Reshaping a helical minibinder against a diguanylate phosphodiesterase

The starting design is a 68-residue minibinder that lays two helices against its target, a diguanylate phosphodiesterase from Colwelliaceae.

Target sequence: MFPILFSRMPIIDSKTTEVFGYEVLLRRAGELTLSAFNKQPALFINHHKQLIAALQSLDEENKIREKGQQLFINLLPDQLISQQGISTVEALQLKPDYPLIIEITETSLTHSHSELNDRLQQLIENGCQLAIDDFGCANSNFLRVLALSPHYIKLDQSFIQSNNGEYTERNKLKQLVTFFHNLGTKVIVEGVETEQQYKLVQGINADYVQGFYFGYPEPI

Starting binder: STERERELEEMLEEYLPLEKEFVGIMIDIYISSSGGELTEEEIEEIKREHIEAMEREWNEYSAEMRSR

A model of the two together, with the target as the first chain:
């Protein structure tokens, strides 16, 4: 079976600059694109096996559990509702030293994936935490997001980019962050590449940041 | 079923005000990100689009809950 390569990218506490945890990213699946990989369910077993090994290696090298740090993993809807995906999550949960945070995109919560919502509820009841990635499109699945009570919301770079030299007003972004804080949800801002963007994130009271300003993805 | 209708009503009472607040915040963010170049008509179209998306989502969610 060809190797699957993973990277880790740090997620940083926006106030203390300490490492909160890492997002584990698929860096390479042999010569396959991610799209081609998603069309081959037979490869999910190899992906899940190597993901488990990568998480173990990362913990051994970086003392993740000892430091109380978090690991964010990306699983596709088809992986989460498949028997192979169920087995993978169960195997990770049988390692009680990992608080498991599963990242899914907001668009994954469509009505055509109602089985996914039930699966996520079960995983949350069994101790997994949930992060919603790429949040904020006009075709929101907001009611389904609320019903899941996610532990994290990730805001992409578009929220902190300039448009024709203008940034979104800080007070409007702060209202959004406060809205999620009132629901008990923490906010991660992605794509922070400059000090100016970092200062914006701090000014809106976002909890965590991720981006090249703090570190690039590195091989596991 | 009567139990499913009660569950839907409870969820709507809890979540609909939150969704309305969220949609309002997102409208304000979208307008703010435009750099102030929008006409009043363009602003009203943005508001209409967000509200229609919210209503569509609500109707779809309600229909799914009633069908369970």
């Amino acid at each position: 079976m060809f190797p699957i390569l993973f990277s880790r990218m740090p997620i940083i506490d926006s106030k203390t600059t300490e490492v909160f945890g890492y997002e584990v990213l698929l860096r390479r699946a042999g010569e396959l694109t991610l799209s081609a990989f998603n069309k081959q369910p037979a490869l999910f077993i190899n992906h899940h096996k190597q993901l488990i090994a990568a998480l173990q290696s990362l913990d051994e090298e970086n003392k993740i559990r000892e430091k109380g740090q978090q690991l964010f993993i990306n699983l596709l809807p088809d992986q989460l509702i498949s028997q192979q995906g169920i087995s993978t999550v169960e195997a990770l949960q049988l390692k009680p030293d990992y608080p498991l945070i599963i990242e899914i995109t907001e668009t994954s919560l469509t009505h055509s994936h109602s089985e996914l919502n039930d699966r996520l509820q079960q995983l949350i009841e069994n101790g997994c935490q949930l992060a919603i990635d790429d949040f904020g499109c006009a075709n929101s699945n907001f009611l389904r997001v609320l019903a899941l009570s996610p532990h994290y919301i990730k805001l992409d770079q578009s929220f902190i980019q300039s448009n024709n030299g203008e940034y979104t007003e800080r007070n409007k972004l702060k209202q959004l962050v406060t809205f999620f804080h009132n629901l008990g949800t923490k906010v991660i801002v992605e794509g922070v590449e400059t000090e100016q963007q970092y200062k914006l994130v701090q000014g809106i009271n976002a909890d965590y940041v991720q981006g090249f300003y703090f570190g690039y993805p590195e091989p596991i | 079923s009567t139990e499913r209708e009660r569950e839907l009503e409870e969820m709507l009472e809890e979540y609909l005000p939150l969704e309305k607040e969220f949609v309002g915040i997102m409208i304000d963010i979208y307008i703010s990100s435009s750099g102030g170049e929008l006409t009043e008509e363009e602003i009203e179209e943005i508001k209409r689009e967000h509200i229609e998306a919210m209503e569509r989502e609500w109707n779809e969610y309600s229909a799914e809950m009633r069908s369970r």

The binder's first helix sets Tyr15, Leu18, Phe22, Ile25, Met26 and Ile29 along a largely hydrophobic surface that includes target Phe142, Leu146, Leu176 and Phe179. Its second helix brings Glu57, Trp58, Tyr61 and Glu64 to the region around target Leu143 and Arg144, with Glu57 hydrogen bonding to the backbone of target Phe142 and Leu143.

All structures and binding changes here are computed, not measured. Each step makes one or more replacements in the parent, meaning the best design so far, and is compared with it.

Does the I29L/E37M variant bind the target more tightly than the parent? Prediction: no, binding is essentially unchanged. Leucine keeps Ile29's contacts with target Lys172 and Leu176 and trades Thr168 for Leu173. In the binder's loop, Glu37 only grazes target Asn164, and methionine finds no lasting partner. Binder Ser32 also loses its hydrogen bond to the target. With no net gain, the starting design remains the parent.

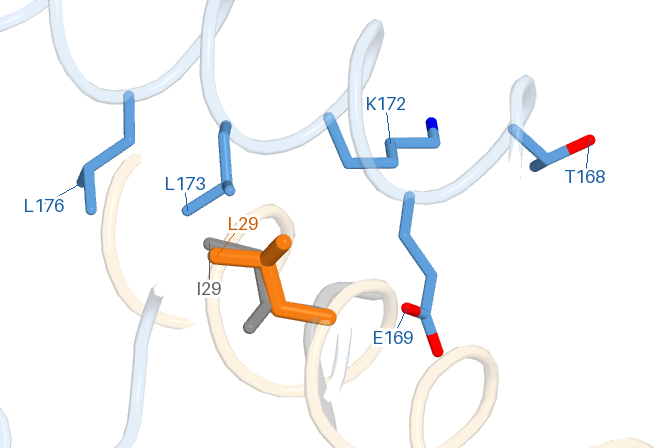
I29L beside target Thr168, Lys172, Leu173 and Leu176, with the old side chain gray, the new one orange and target residues blue. Each close-up shows one of several predicted models, with close polar atoms joined by dashes; a bond that most other predictions lack is treated as absent in the text.

Does S32A make this binder stickier to the target? Prediction: no, less sticky. Binder Ser32 hydrogen bonds to the backbone of target Glu169, whereas alanine, lacking the hydroxyl, merely brushes target Asn163 and Thr168. Binder Glu57 loses its backbone bonds too, and a new salt bridge from binder Asp28 to target Lys172 apparently cannot compensate.

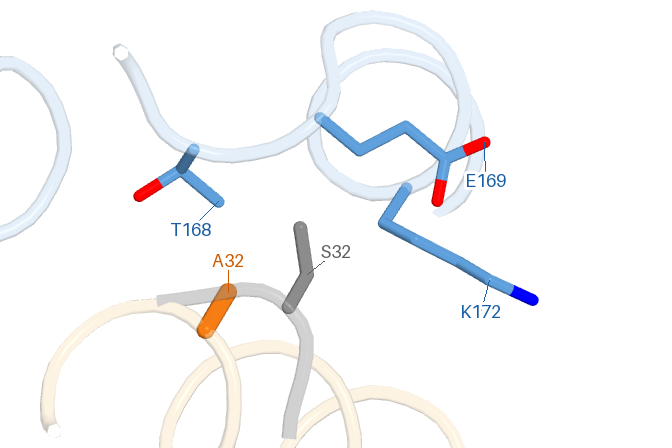
S32A with target Thr168, Glu169 and Lys172.

E60A: keep or toss, as far as binding goes? Prediction: toss; binding worsens. Glu60, on the binder's second helix, rests against target His111, a contact the short alanine cannot maintain. The backbone bonds made by binder Glu57 also disappear, so the cost may lie partly in how this helix sits.

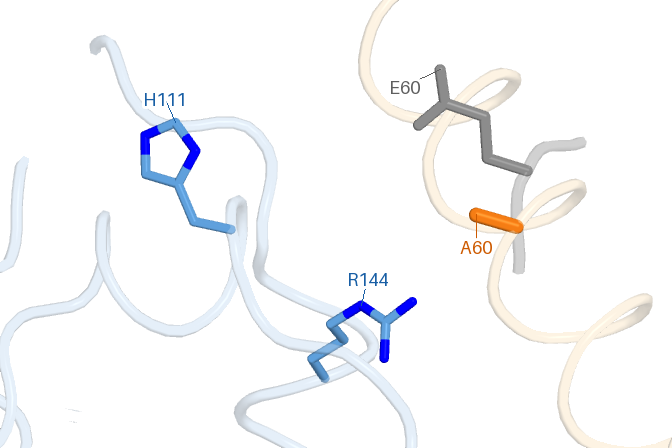
E60A with target His111 and Arg144.

If L18W/E60T were made, would binding suffer? Prediction: yes, severely. In the parent, Leu18 nestles among target Leu146, Phe179 and Leu183, while Glu60 meets target His111. The variant cannot be placed reliably on the target. Tryptophan may be too bulky, and threonine suits helices poorly, but this step cannot separate their effects.

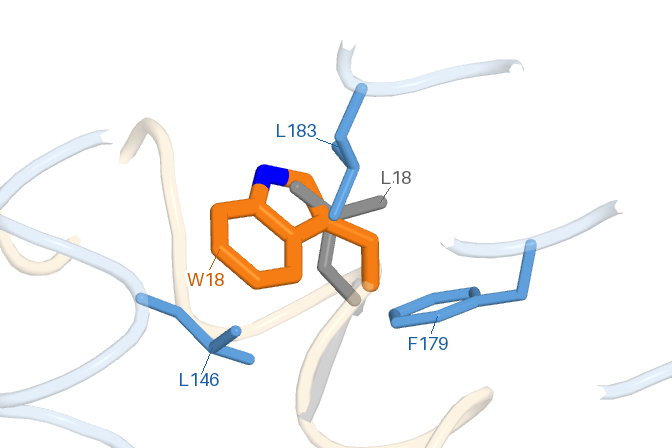
L18W with target Leu146, Phe179 and Leu183.

Does M26L/R68L strengthen the binder's hold on the target? Prediction: no, binding gets much weaker. Binder Met26 lies against target Phe159 and Leu176, and the binder's terminal Arg68 just skims target Ser114 and Asp118. No dependable binding position emerges for the variant. Branched leucine might fit worse than flexible methionine, though either replacement could be responsible.

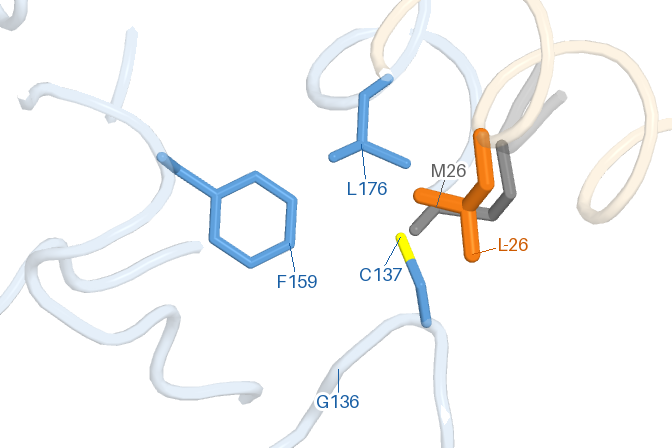
M26L with target Gly136, Cys137, Phe159 and Leu176.

Does the M26V variant bind more tightly than the parent? Prediction: no, binding is weaker. Valine gives up methionine's contacts with target Phe159 and Leu176, and binder Ser32 loses its bond to target Glu169. Being hydrophobic seems insufficient here: the side chain probably needs methionine's reach as well.

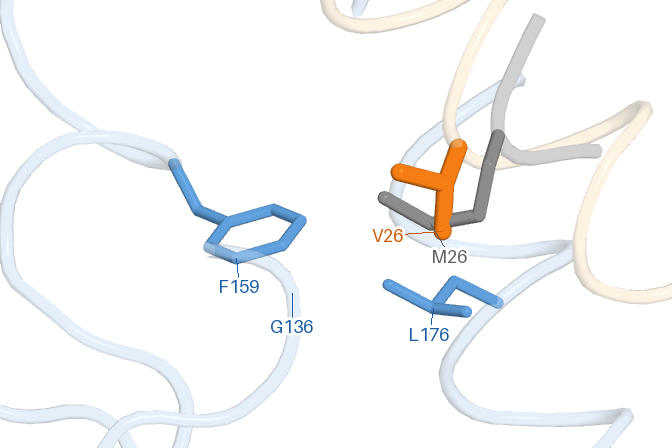
M26V with target Gly136, Phe159 and Leu176.

Does E64I make the binder stickier? Prediction: no, less sticky. Binder Glu64 touches target Ser114 and forms a salt bridge with target Arg144, and uncharged isoleucine does neither. Binder Glu57 now pairs with that arginine and loses its backbone bonds, which looks like a poor trade.

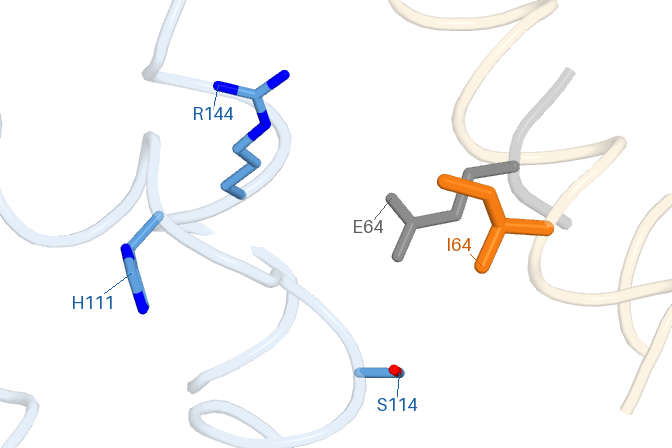
E64I with target His111, Ser114 and Arg144.

E64Y: keep or toss? Prediction: toss; binding worsens. Tyrosine stays against target Ser114 and adds a hydrogen bond to target Asp118. However, the salt bridge to target Arg144 is gone, as are the backbone bonds of binder Glu57. The new contact appears to be worth less than those it displaces.

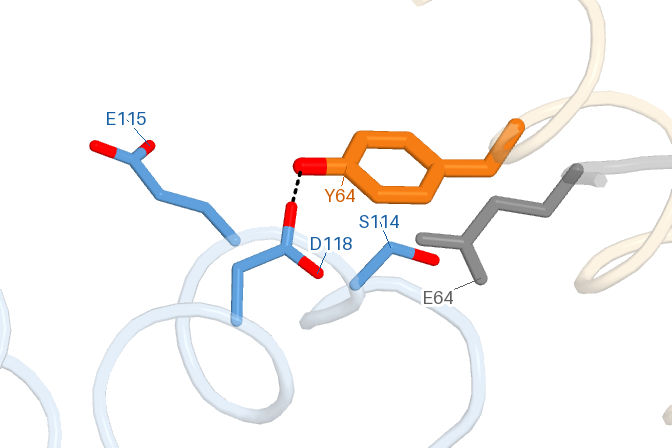
E64Y with target Ser114, Glu115 and Asp118, the old binder laid onto the new pose.

If S32R/E64Q were made, would binding suffer? Prediction: yes, badly. The pair removes both the hydroxyl that bonds to target Glu169 and the negative charge that pairs with target Arg144. The variant's placement is too uncertain to read new contacts, but disturbing polar anchors at both ends of the interface plausibly explains the loss.

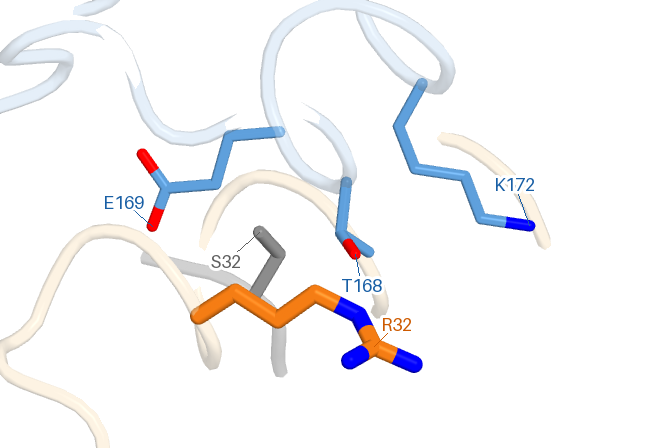
S32R with target Thr168, Glu169 and Lys172.

Does F22S strengthen the binder's grip? Prediction: no, binding gets far weaker. Binder Phe22 sits in a cluster formed by target Phe135, Phe142, Leu176, Phe179 and Phe180. With serine, the binder has no convincing seat on the target. A small polar side chain would presumably leave this oily pocket unfilled.

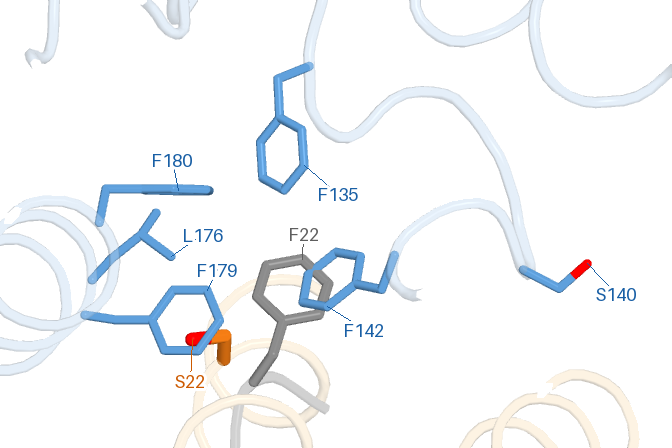
F22S with target Phe135, Phe142, Leu176, Phe179 and Phe180.

Does E64Q alone give tighter binding than the parent? Prediction: no, binding is weaker. Glutamine is about the size of glutamate but neutral, and the salt bridge gives way to glancing contacts with target His111, Ser114 and Arg144. Binder Glu57 again swaps its backbone bonds for the arginine. This suggests that the charge on binder Glu64 helps keep Glu57 in place.

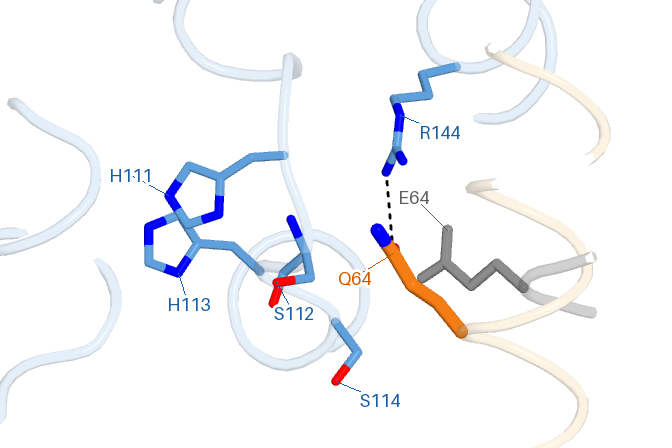
E64Q with target His111, Ser114 and Arg144.

Does S32K/Y61D make the binder stickier? Prediction: no, far less sticky. In the parent, Ser32 bonds to target Glu169 and Tyr61 leans on target Leu143 and Arg144. The variant yields no trustworthy complex. A long lysine may be unable to mimic serine, and aspartate offers no ring to cover the leucine, but the blame cannot be divided.

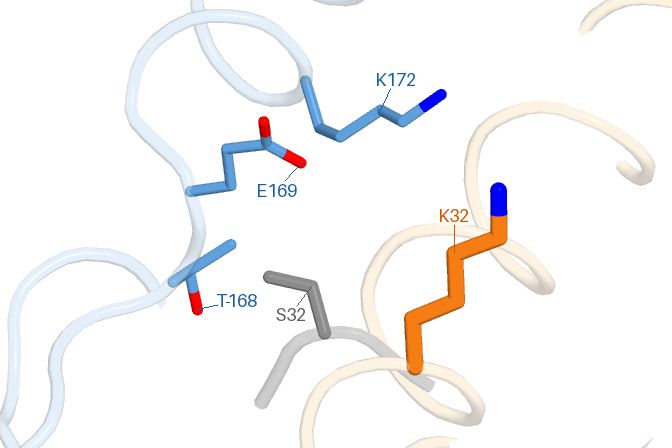
S32K with target Thr168, Glu169 and Lys172.

K20L: keep or toss? Prediction: keep; binding improves greatly. Position 20 lies on the binder's first helix, and neither lysine nor leucine makes lasting contact with the target, so the contacts do not explain the gain. Leucine might steady the helix or the binder's own fold. The K20L design becomes the parent.

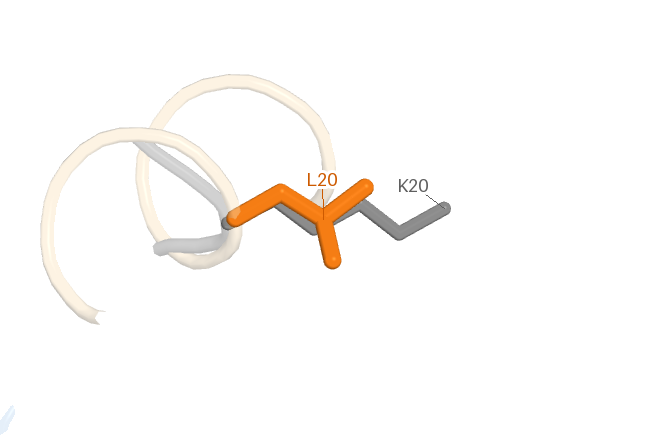
K20L, with no target residue near enough to be drawn.

If L18W were made in this new parent, would binding suffer? Prediction: yes, greatly. Here binder Leu18 touches target Leu146 and Leu183, whereas tryptophan leaves Leu146 and lies on target Phe179, Asn182 and Leu183. Binder Phe22 loses target Phe180, and binder Glu57 loses its hold on target Phe142. The large ring seems to disturb the fit well beyond its own site.

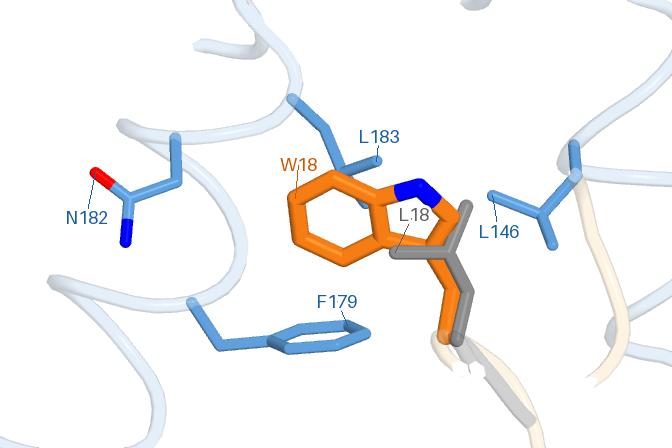
L18W with target Leu146, Phe179, Asn182 and Leu183.

Does E19I strengthen the binder's hold? Prediction: no, binding gets weaker. Binder Glu19 lies across target Phe142 and Leu143, and isoleucine retains only Phe142. Binder Phe22 also slips from target Phe180, although binder Ile29 and Glu57 gain contacts. Glutamate's longer, more flexible side chain may fit better despite the hydrophobic neighbors.

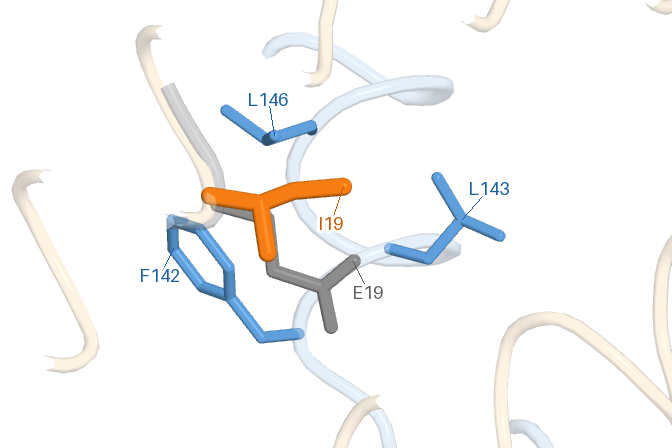
E19I with target Phe142, Leu143 and Leu146.

Does the V23T/Y61F variant bind more tightly than the parent? Prediction: yes, it binds more tightly. Binder Phe61 rests on target Leu143 and Arg144 just as tyrosine does, so that packing does not need the hydroxyl. At position 23 in the first helix, neither valine nor threonine steadily touches the target. The contacts leave the gain unexplained, and neither replacement can be credited alone. Both join K20L in the parent.

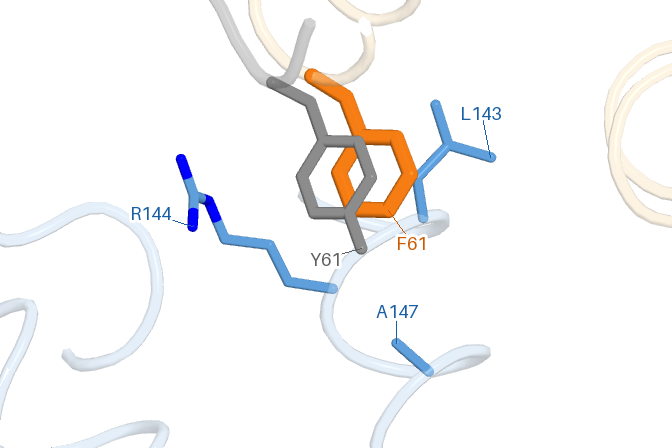
Y61F with target Leu143, Arg144 and Ala147.

Does F22L make the binder stickier? Prediction: no, less sticky. Leucine still meets target Phe135, Phe142, Phe179 and Phe180, but exchanges target Leu176 for Leu146, which binder Leu18 no longer touches. Binder Met26 picks up target Phe142. A flat aromatic ring probably fills this phenylalanine-lined pocket better than a smaller aliphatic group, and the parent keeps Phe22.

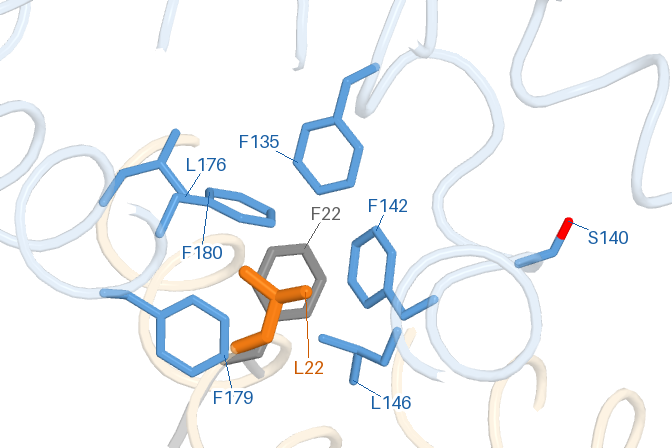
F22L with target Phe135, Phe142, Leu146, Leu176, Phe179 and Phe180.

The best design overall is K20L/V23T/Y61F. It is predicted to bind far better than the start, and its interface is modelled with confidence.

Final binder: STERERELEEMLEEYLPLELEFTGIMIDIYISSSGGELTEEEIEEIKREHIEAMEREWNEFSAEMRSR

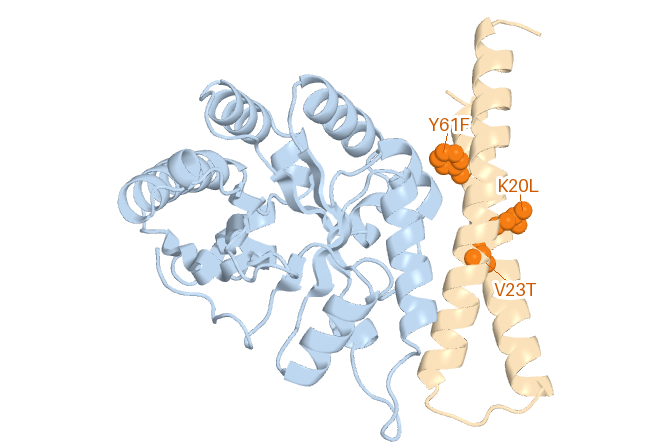
The whole final complex, with the target pale blue, the binder pale orange and side chains that differ from the start as orange spheres.

The predictions favor a binder whose first helix matches the shape of the target's hydrophobic surface. That means an aromatic Phe22 in the central pocket, a moderately sized Leu18 by target Leu146 and Leu183, and a long, flexible Met26 reaching target Phe159. Binder Tyr15, Glu19, Ile25 and Ile29 complete this face, and leucine appears tolerable at position 29.

Around that core, they favor specific polar partners: binder Ser32 for the backbone of target Glu169, binder Glu57 for the backbone of target Phe142 and Leu143, binder Glu60 beside target His111, and a negatively charged binder Glu64 for target Arg144. An aromatic ring at binder position 61 covers target Leu143 and Arg144.

The changes predicted to hurt are tryptophan at binder position 18, isoleucine at 19, smaller side chains at 22 or 26, and removal of the hydroxyl at 32 or the glutamate at 60 or 64. The favored design preserves all those contacts, adding Leu20 away from the interface and Thr23 together with Phe61.